This site asks a binder to cover exposed hydrophobic side chains while also pairing with charges of both signs: a cluster of acidic residues and, nearby, several lysines and arginines. The target is bacterial enterobactin synthase component D, and the binder is a helical minibinder of 63 residues. All structures and outcomes here are computed predictions, and none has been tested in the laboratory.

Target sequence: MIEALFPDGAIALVASEAMWEGSLFPEEAACIERAAAKRRREFTAGRLCAREALARLGVPPAPLLPNSDRTPRWPEGVVGSISHCGGYCGAVVARCQHFAGLGLDAEVAAPLDPKLVSRICRPSELARMADCAPPPGTSWEKLVFSAKESTYKCYYPLTRTFLGFHDVEIAFSPAESSFTATVVRDAVPAAAGTRNFSGRFACDGARVFTGVALAAPAGTQNSV

Starting binder: MNELIKEIYENDPDEFILARRALLKAYVNGDRDDEYIDELEITDEELEEAIEEFVEKDLFDII

A model of the two together, with the target as the first chain:
């Protein structure tokens, strides 16, 4: 399912059952030595899933440690994203020559808690979807949340800048299962020369998924 | 509000943004699968209280 969220050249995988019970590198295991059993299994699934995706990209296995900001420390020349959601784990990776950034998000499909709606959604986002039924078992508000999470995951590594939920405008195209995300706060930097992101969404009845991929810019040395 | 979260809010705005994002993700998904959540050792009750407080304070920008 999540492989359809990303263009060719990105490798997206869902963690297999075996990956939840697999072995970590010692350096990785040290990072979660004090974590509860549930967290240890989810960390393990994420790292093994990412490593399998990297292997399919031709990247040899190595420890995938967290950075100080808790993002994964991807190998040189790689961009990626990992997402967990209640017994689900997915990862996406690509070469930085093809993609400047990737974002993956998985959420429980149940509609967004109404008390969060005004904090996460812009009124314009909701008004645009007022006459359109959401995918079964979820809400457009939940999909807005997920789209903003995947957009942020793509944006942050490029800019090192935090985004609030109202700093981004999501516009869905339901017939294509796609969306655009626009960073609307002028004070924050553009990511790789753009404030505009394209993404796709999917739902499987239990969960919703969003994926954002930003193509790599033209080389820094323009052709003369 | 959890005393650790309150301390972060008062002393480290960037760290607070990360904590708020992690707590919101945990609340929305109903699970605690974030490395940052493990560091906080927050209970389900404390998570609910933190989210209620974030909602009550209109001035907080949430991720």
């Amino acid at each position: 399912m999540i492989e359809a969220l990303f263009p060719d050249g990105a490798i997206a995988l869902v963690a297999s059952e075996a990956m939840w019970e697999g072995s970590l590198f010692p350096e990785e295991a040290a990072c979660i030595e004090r974590a509860a059993a549930k967290r240890r299994r989810e960390f393990t699934a994420g790292r093994l899933c990412a490593r399998e995706a990297l292997a399919r990209l031709g990247v040899p296995p190595a420890p995938l440690l967290p950075n100080s900001d808790r993002t994964p420390r991807w190998p040189e020349g790689v961009v990626g994203s990992i997402s967990h959601c209640g017994g689900y784990c997915g990862a996406v990776v690509a070469r930085c020559q093809h993609f400047a950034g990737l974002g993956l998000d998985a959420e429980v499909a149940a509609p967004l808690d109404p008390k969060l709606v005004s904090r996460i959604c812009r009124p314009s986002e909701l008004a645009r979807m007022a006459d359109c039924a959401p995918p079964p078992g979820t809400s457009w508000e939940k999909l807005v949340f997920s789209a903003k999470e995947s957009t942020y995951k793509c944006y942050y590594p490029l800019t090192r800048t935090f985004l609030g939920f109202h700093d981004v405008e999501i516009a869905f195209s339901p017939a294509e299962s796609s969306f655009t995300a626009t960073v609307v706060r002028d004070a924050v930097p553009a990511a790789a020369g753009t404030r505009n992101f394209s993404g796709r969404f999917a739902c499987d009845g239990a969960r919703v998924f969003t994926g954002v991929a930003l193509a790599a810019p033209a080389g820094t040395q323009n052709s003369v | 509000m959890n005393e650790l979260i309150k301390e972060i809010y008062e002393n480290d705005p960037d760290e607070f943004i990360l904590a708020r994002r992690a707590l919101l993700k945990a609340y929305v998904n109903g699970d605690r699968d974030d490395e940052y959540i493990d560091e906080l050792e927050i209970t389900d009750e404390e998570l609910e209280e933190a989210i209620e407080e974030f909602v009550e304070k209109d001035l907080f920008d949430i991720i």

## Design 1: positions 48 and 60

Q: What follows from mutating the binder's Glu48 to Asp in helix 4 and Phe60 to Leu in its tail?

A: The pair is predicted to impair binding. Asp48 loses a marginal contact with target Lys115, while Leu60 rests against target Arg119. Elsewhere, binder Asn29 gains packing with target Val108, and binder Asp38 loses its salt bridge to target Arg39. These mixed changes offer no clear cause.

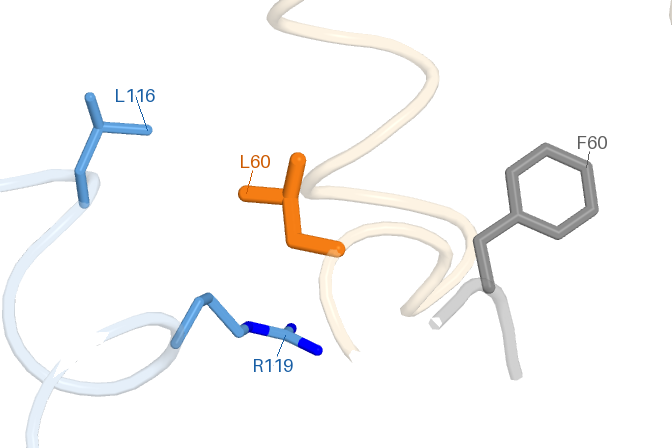
Phe60 to Leu, with the old binder laid onto the new pose, showing the old side chain in gray, the new in orange, and target Leu116 and Arg119 in blue. Dashes in these pictures mark polar contacts in a single prediction; only those that persist from model to model count as bonds in the text.

## Design 2: positions 31 and 39

Q: How does the binder fare with Asp31 to Leu, after helix 2, and Glu39 to Leu, in helix 3?

A: It is expected to be a much weaker binder, and cannot be placed reliably on the target. In the running best, Asp31 hydrogen-bonds to the backbone of target Gly86, and Glu39 pairs with target Arg70. Leucine side chains can do neither, which may explain the loss.

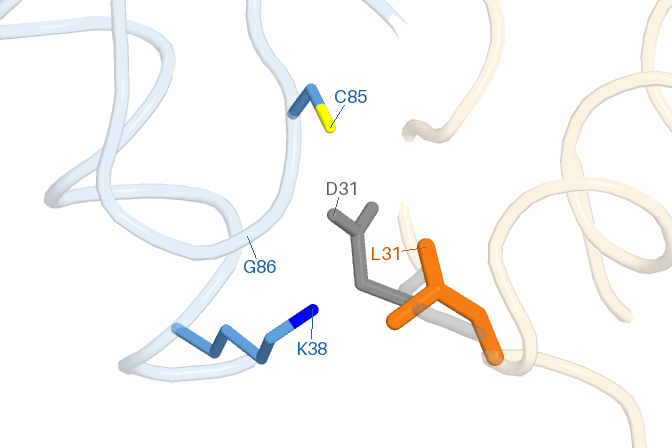
Asp31 to Leu beside target Lys38, Cys85 and Gly86.

## Design 3: positions 18 and 62

Q: What about Leu18 to Arg in the binder's helix 2, with Ile62 to Leu in its tail?

A: A weaker binder is expected, with an uncertain binding position. Leu18 lies against target Phe162, whereas Ile62 only grazes target Gly164. A charged arginine probably suits that hydrophobic contact less well, though neither mutation is tested alone.

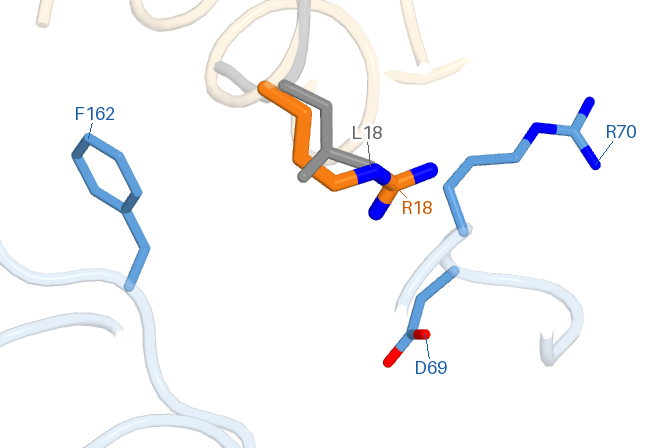
Leu18 to Arg near target Asp69, Arg70 and Phe162.

## Design 4: positions 36, 54 and 56

Q: The binder takes Tyr36 to Pro in helix 3, plus Phe54 to Pro and Glu56 to Asp in helix 4. What happens?

A: These mutations are predicted to impair binding severely, leaving no dependable model of the complex. Of the original residues, only Tyr36 steadily touches the target, at Arg70. Proline lacks the backbone hydrogen that helices rely on, so both helices may be disrupted.

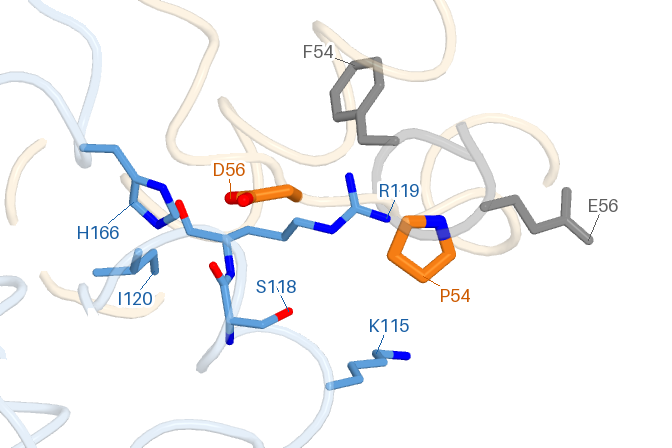
Glu56 to Asp and Phe54 to Pro, laid onto the earlier pose, with target Lys115, Arg119 and His166.

## Design 5: positions 17, 18 and 24

Q: What do Ile17 to Leu, Leu18 to Val and Leu24 to Tyr do in the binder's helix 2?

A: They are expected to give a far weaker binder, whose placement is unresolved. Ile17 and Leu18 cover target Phe162, and Leu24 sits among target Leu116, Phe145 and Phe165. Tyrosine may be too bulky and polar there, but the other mutations could contribute.

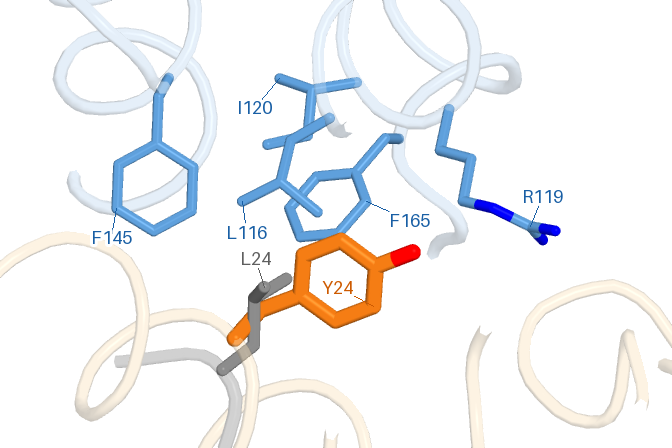
Leu24 to Tyr among target Leu116, Ile120, Phe145 and Phe165.

## Design 6: positions 25 and 33

Q: What is the effect of Lys25 to Tyr in the binder's helix 2 and Asp33 to Thr in the next loop?

A: Binding is predicted to be greatly impaired, and no trustworthy pose emerges. Lys25 forms salt bridges with target Asp105 and Glu107, while the backbone of Asp33 hydrogen-bonds to target Arg39. Removing the positive charge from that acidic cluster is a plausible cause.

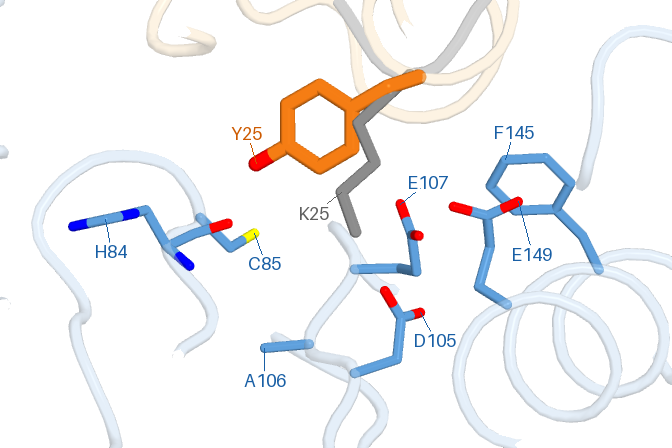
Lys25 to Tyr, laid onto the earlier pose, near target Asp105, Ala106 and Glu107.

## Design 7: positions 52 and 60

Q: How does the binder respond to Glu52 to Thr in helix 4 and Phe60 to Pro in the tail?

A: It is expected to be a weaker binder, with no reliable placement. Threonine cannot replace the salt bridge from Glu52 to target Lys115. Phe60 only brushes target Arg119, though proline might redirect the tail.

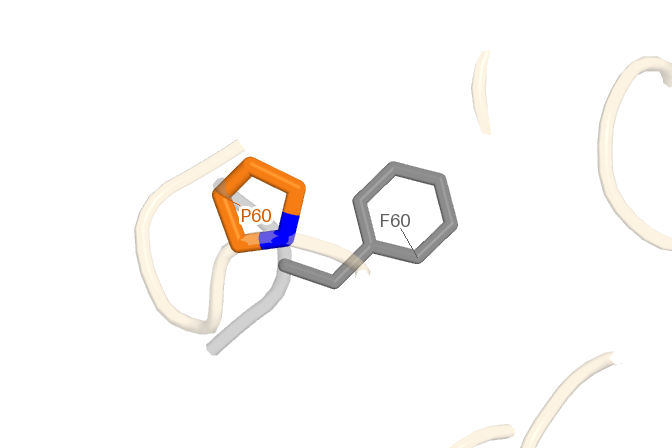
Phe60 to Pro, with no target residue close enough to draw.

## Design 8: positions 18 and 57

Q: What comes of Leu18 to Ile in the binder's helix 2 and Lys57 to Arg in helix 4?

A: The pair is predicted to improve binding, and this design replaces the start as the running best. Ile18 keeps the contact with target Phe162, while position 57 has no lasting target partner before or after. The contacts do not explain the gain. Binder Asp38 loses its salt bridge to target Arg39, as in design 1, so that bridge seems dispensable.

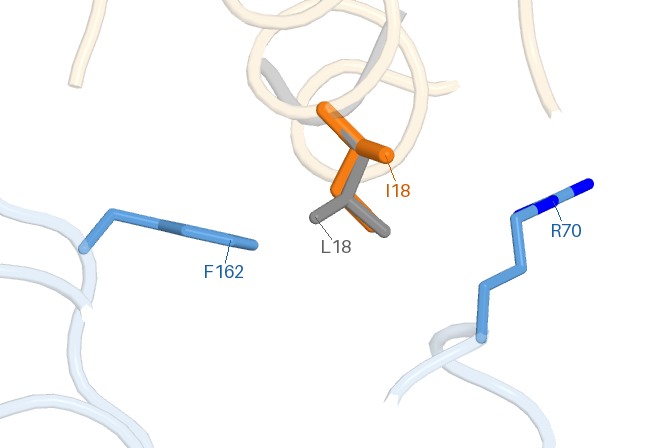
Leu18 to Ile beside target Arg70 and Phe162.

## Design 9: positions 31 and 38

Q: What if the binder's loop mutation Asp31 to Leu is paired with Asp38 to Pro in helix 3?

A: A much weaker binder is expected, and its pose is uncertain. In the running best, Asp31 pairs with target Lys38 and bonds to the Gly86 backbone, while Asp38 leans on target Arg39. Both designs containing Leu31 fare badly, suggesting a need for polarity there, although proline may also distort the helix.

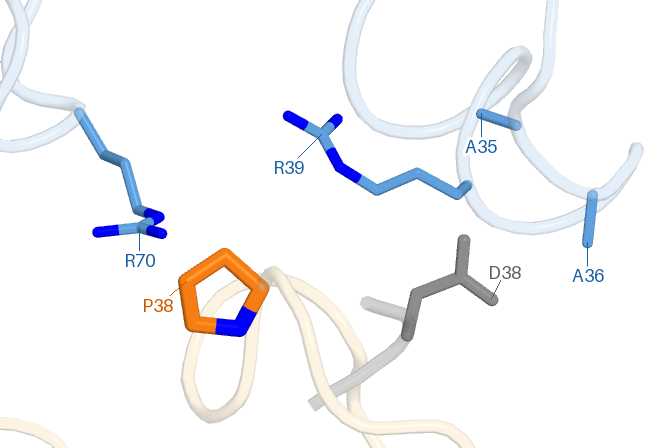
Asp38 to Pro, laid onto the earlier pose, near target Ala35, Ala36, Arg39 and Arg70.

## Design 10: positions 15 and 55

Q: What results from Glu15 to Ile in the binder's helix 2 and Val55 to Ser in helix 4?

A: Together they are predicted to impair binding sharply, with no convincing complex. Isoleucine cannot keep the salt bridge from Glu15 to target Arg70. Val55 bonds to target Arg119 through its backbone, which serine could also do, so any cost there may come through the binder's fold.

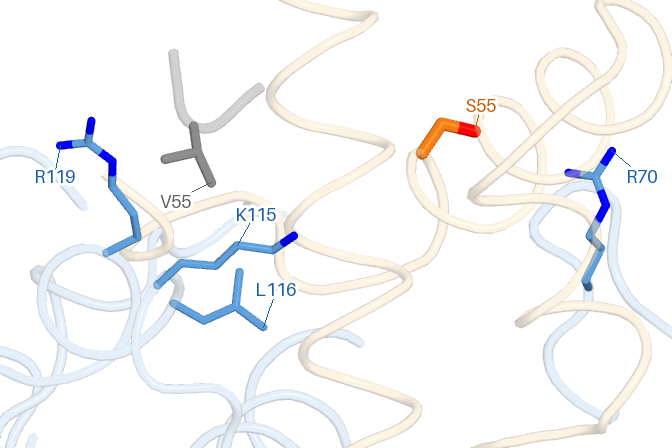
Val55 to Ser, laid onto the earlier pose, with target Arg70, Lys115, Leu116 and Arg119.

## Design 11: positions 4, 28 and 41

Q: The binder receives Leu4 to Lys in helix 1, Val28 to Ile in helix 2 and Glu41 to Gly in a loop. How does it fare?

A: It is expected to be a stronger binder and becomes the running best. Ile28 keeps valine's contacts with target Leu112, Lys142 and Phe145 and also reaches Leu116, perhaps filling the space better. Binder Asp58 and Phe60 gain packing against target Arg119 and Leu116, respectively. Positions 4 and 41 make no steady target contact but could help indirectly.

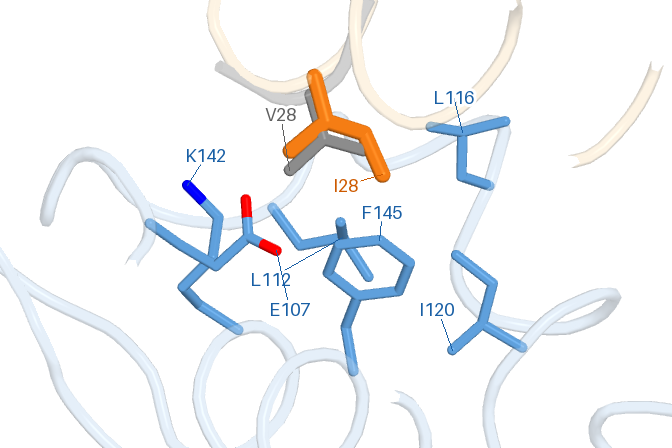
Val28 to Ile among target Leu112, Leu116, Lys142 and Phe145.

## Design 12: positions 31 to 33

Q: What happens with Asp31 to Glu, Arg32 to Tyr and Asp33 to Glu, all in one binder loop?

A: The set is predicted to impair binding. Glu31 bonds to the backbone of target Gly86 but comes near the like charge of target Glu42. Glu33 escapes that same repulsion and still touches target Lys38, while position 32 remains without a steady partner. This trade does not clearly explain the loss.

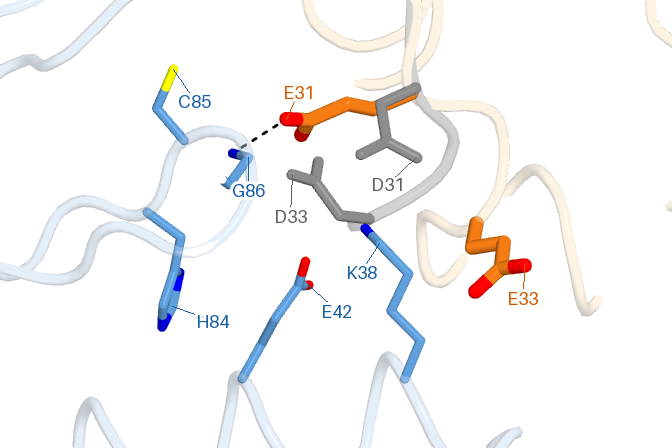
Asp31 to Glu and Asp33 to Glu near target Lys38, Glu42 and Gly86.

## Design 13: positions 40 and 63

Q: What do Leu40 to Tyr in helix 3 and Ile63 to Pro at the binder's C-terminus do?

A: They are predicted to improve binding, and both join the running best. Position 63 exchanges packing against target Phe162 for a backbone hydrogen bond to target Arg185. Position 40 stays off the interface, yet nearby binder Tyr36 gains a hydrogen bond to target Arg70, and binder Asp38 meets target Ala35. Binder Arg21 also reaches target Phe165. Either mutation could be responsible.

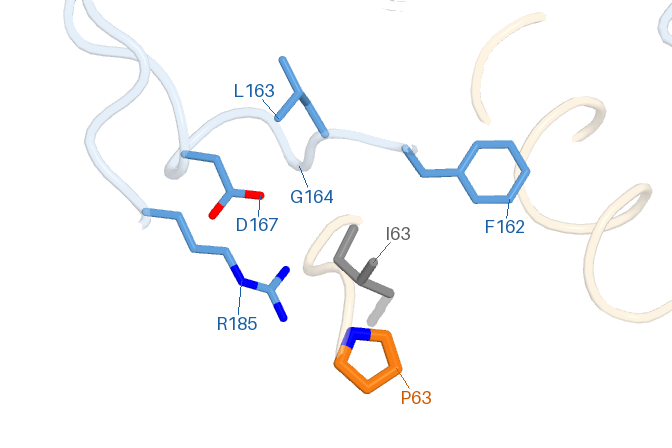
Ile63 to Pro with target Phe162, Gly164 and Arg185.

## Design 14: positions 5 and 6

Q: What is the outcome of Ile5 to Leu and Lys6 to Arg in the binder's helix 1?

A: A stronger binder is expected, making this the running best. Neither position steadily touches the target before or after, and binder Asp33 stops packing against target Glu42. The contacts give no clear reason for the gain.

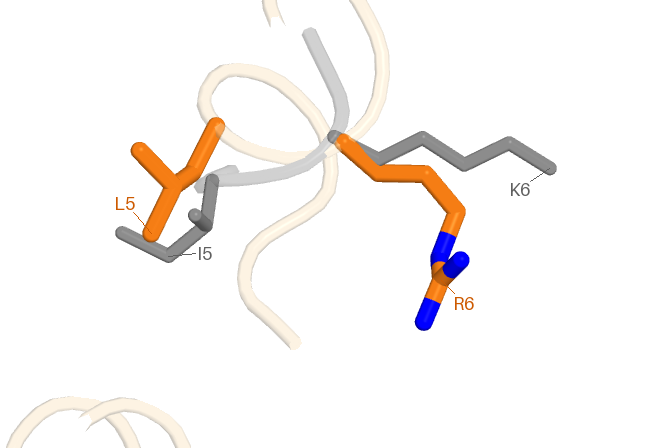
Ile5 to Leu and Lys6 to Arg, with no target residue near enough to show.

## Design 15: positions 17, 34 and 39

Q: How does the binder fare with Ile17 to Leu in helix 2, Asp34 to Gln in the next loop and Glu39 to Gln in helix 3?

A: Binding is predicted to be impaired, so the running best stands. Leu17 still covers target Phe162 and Gln34 reaches target Ala36, but Gln39 reduces the salt bridge with target Arg70 to a hydrogen bond. That may contribute, as may the packing lost between binder Arg21 and target Glu149 and Phe165, and between binder Ile28 and target Lys142.

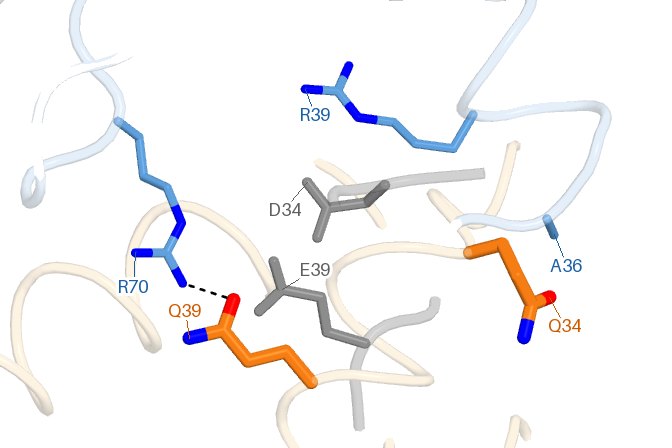
Glu39 to Gln and Asp34 to Gln near target Ala36, Arg39 and Arg70.

## What the target wants

The best overall is design 14, which also carries the mutations of designs 8, 11 and 13. It is expected to be a far stronger binder than the start, and its interface is predicted with confidence.

Final binder: MNEKLREIYENDPDEFIIARRALLKAYINGDRDDEYIDEYGITDEELEEAIEEFVERDLFDIP

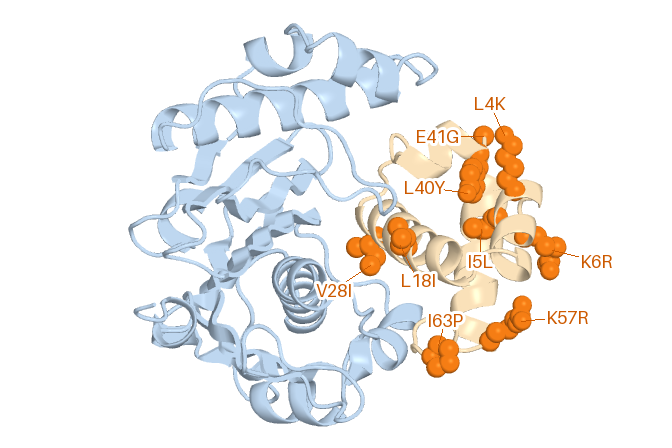
The final complex, with the target in pale blue, the binder in pale orange and side chains that differ from the start as orange spheres.

The predictions favor an interface built on the binder's helix 2. Aliphatic side chains suit positions 17 and 18 against target Phe162, with leucine at 24 and isoleucine at 28 against target Leu116 and Phe145. Positive charges meet the acidic cluster: binder Arg21 pairs with target Glu149, and binder Lys25 with target Asp105 and Glu107. Around this core, the favored partners are acidic: binder Glu15 and Glu39 for target Arg70, binder Glu52 for target Lys115, and binder Asp58 for target Arg119.

Because the mutations come in groups, the cautions are inferences. The predictions favor keeping those charge pairs, and avoiding proline within helices, leucine at binder position 31, arginine at 18 and tyrosine at 24.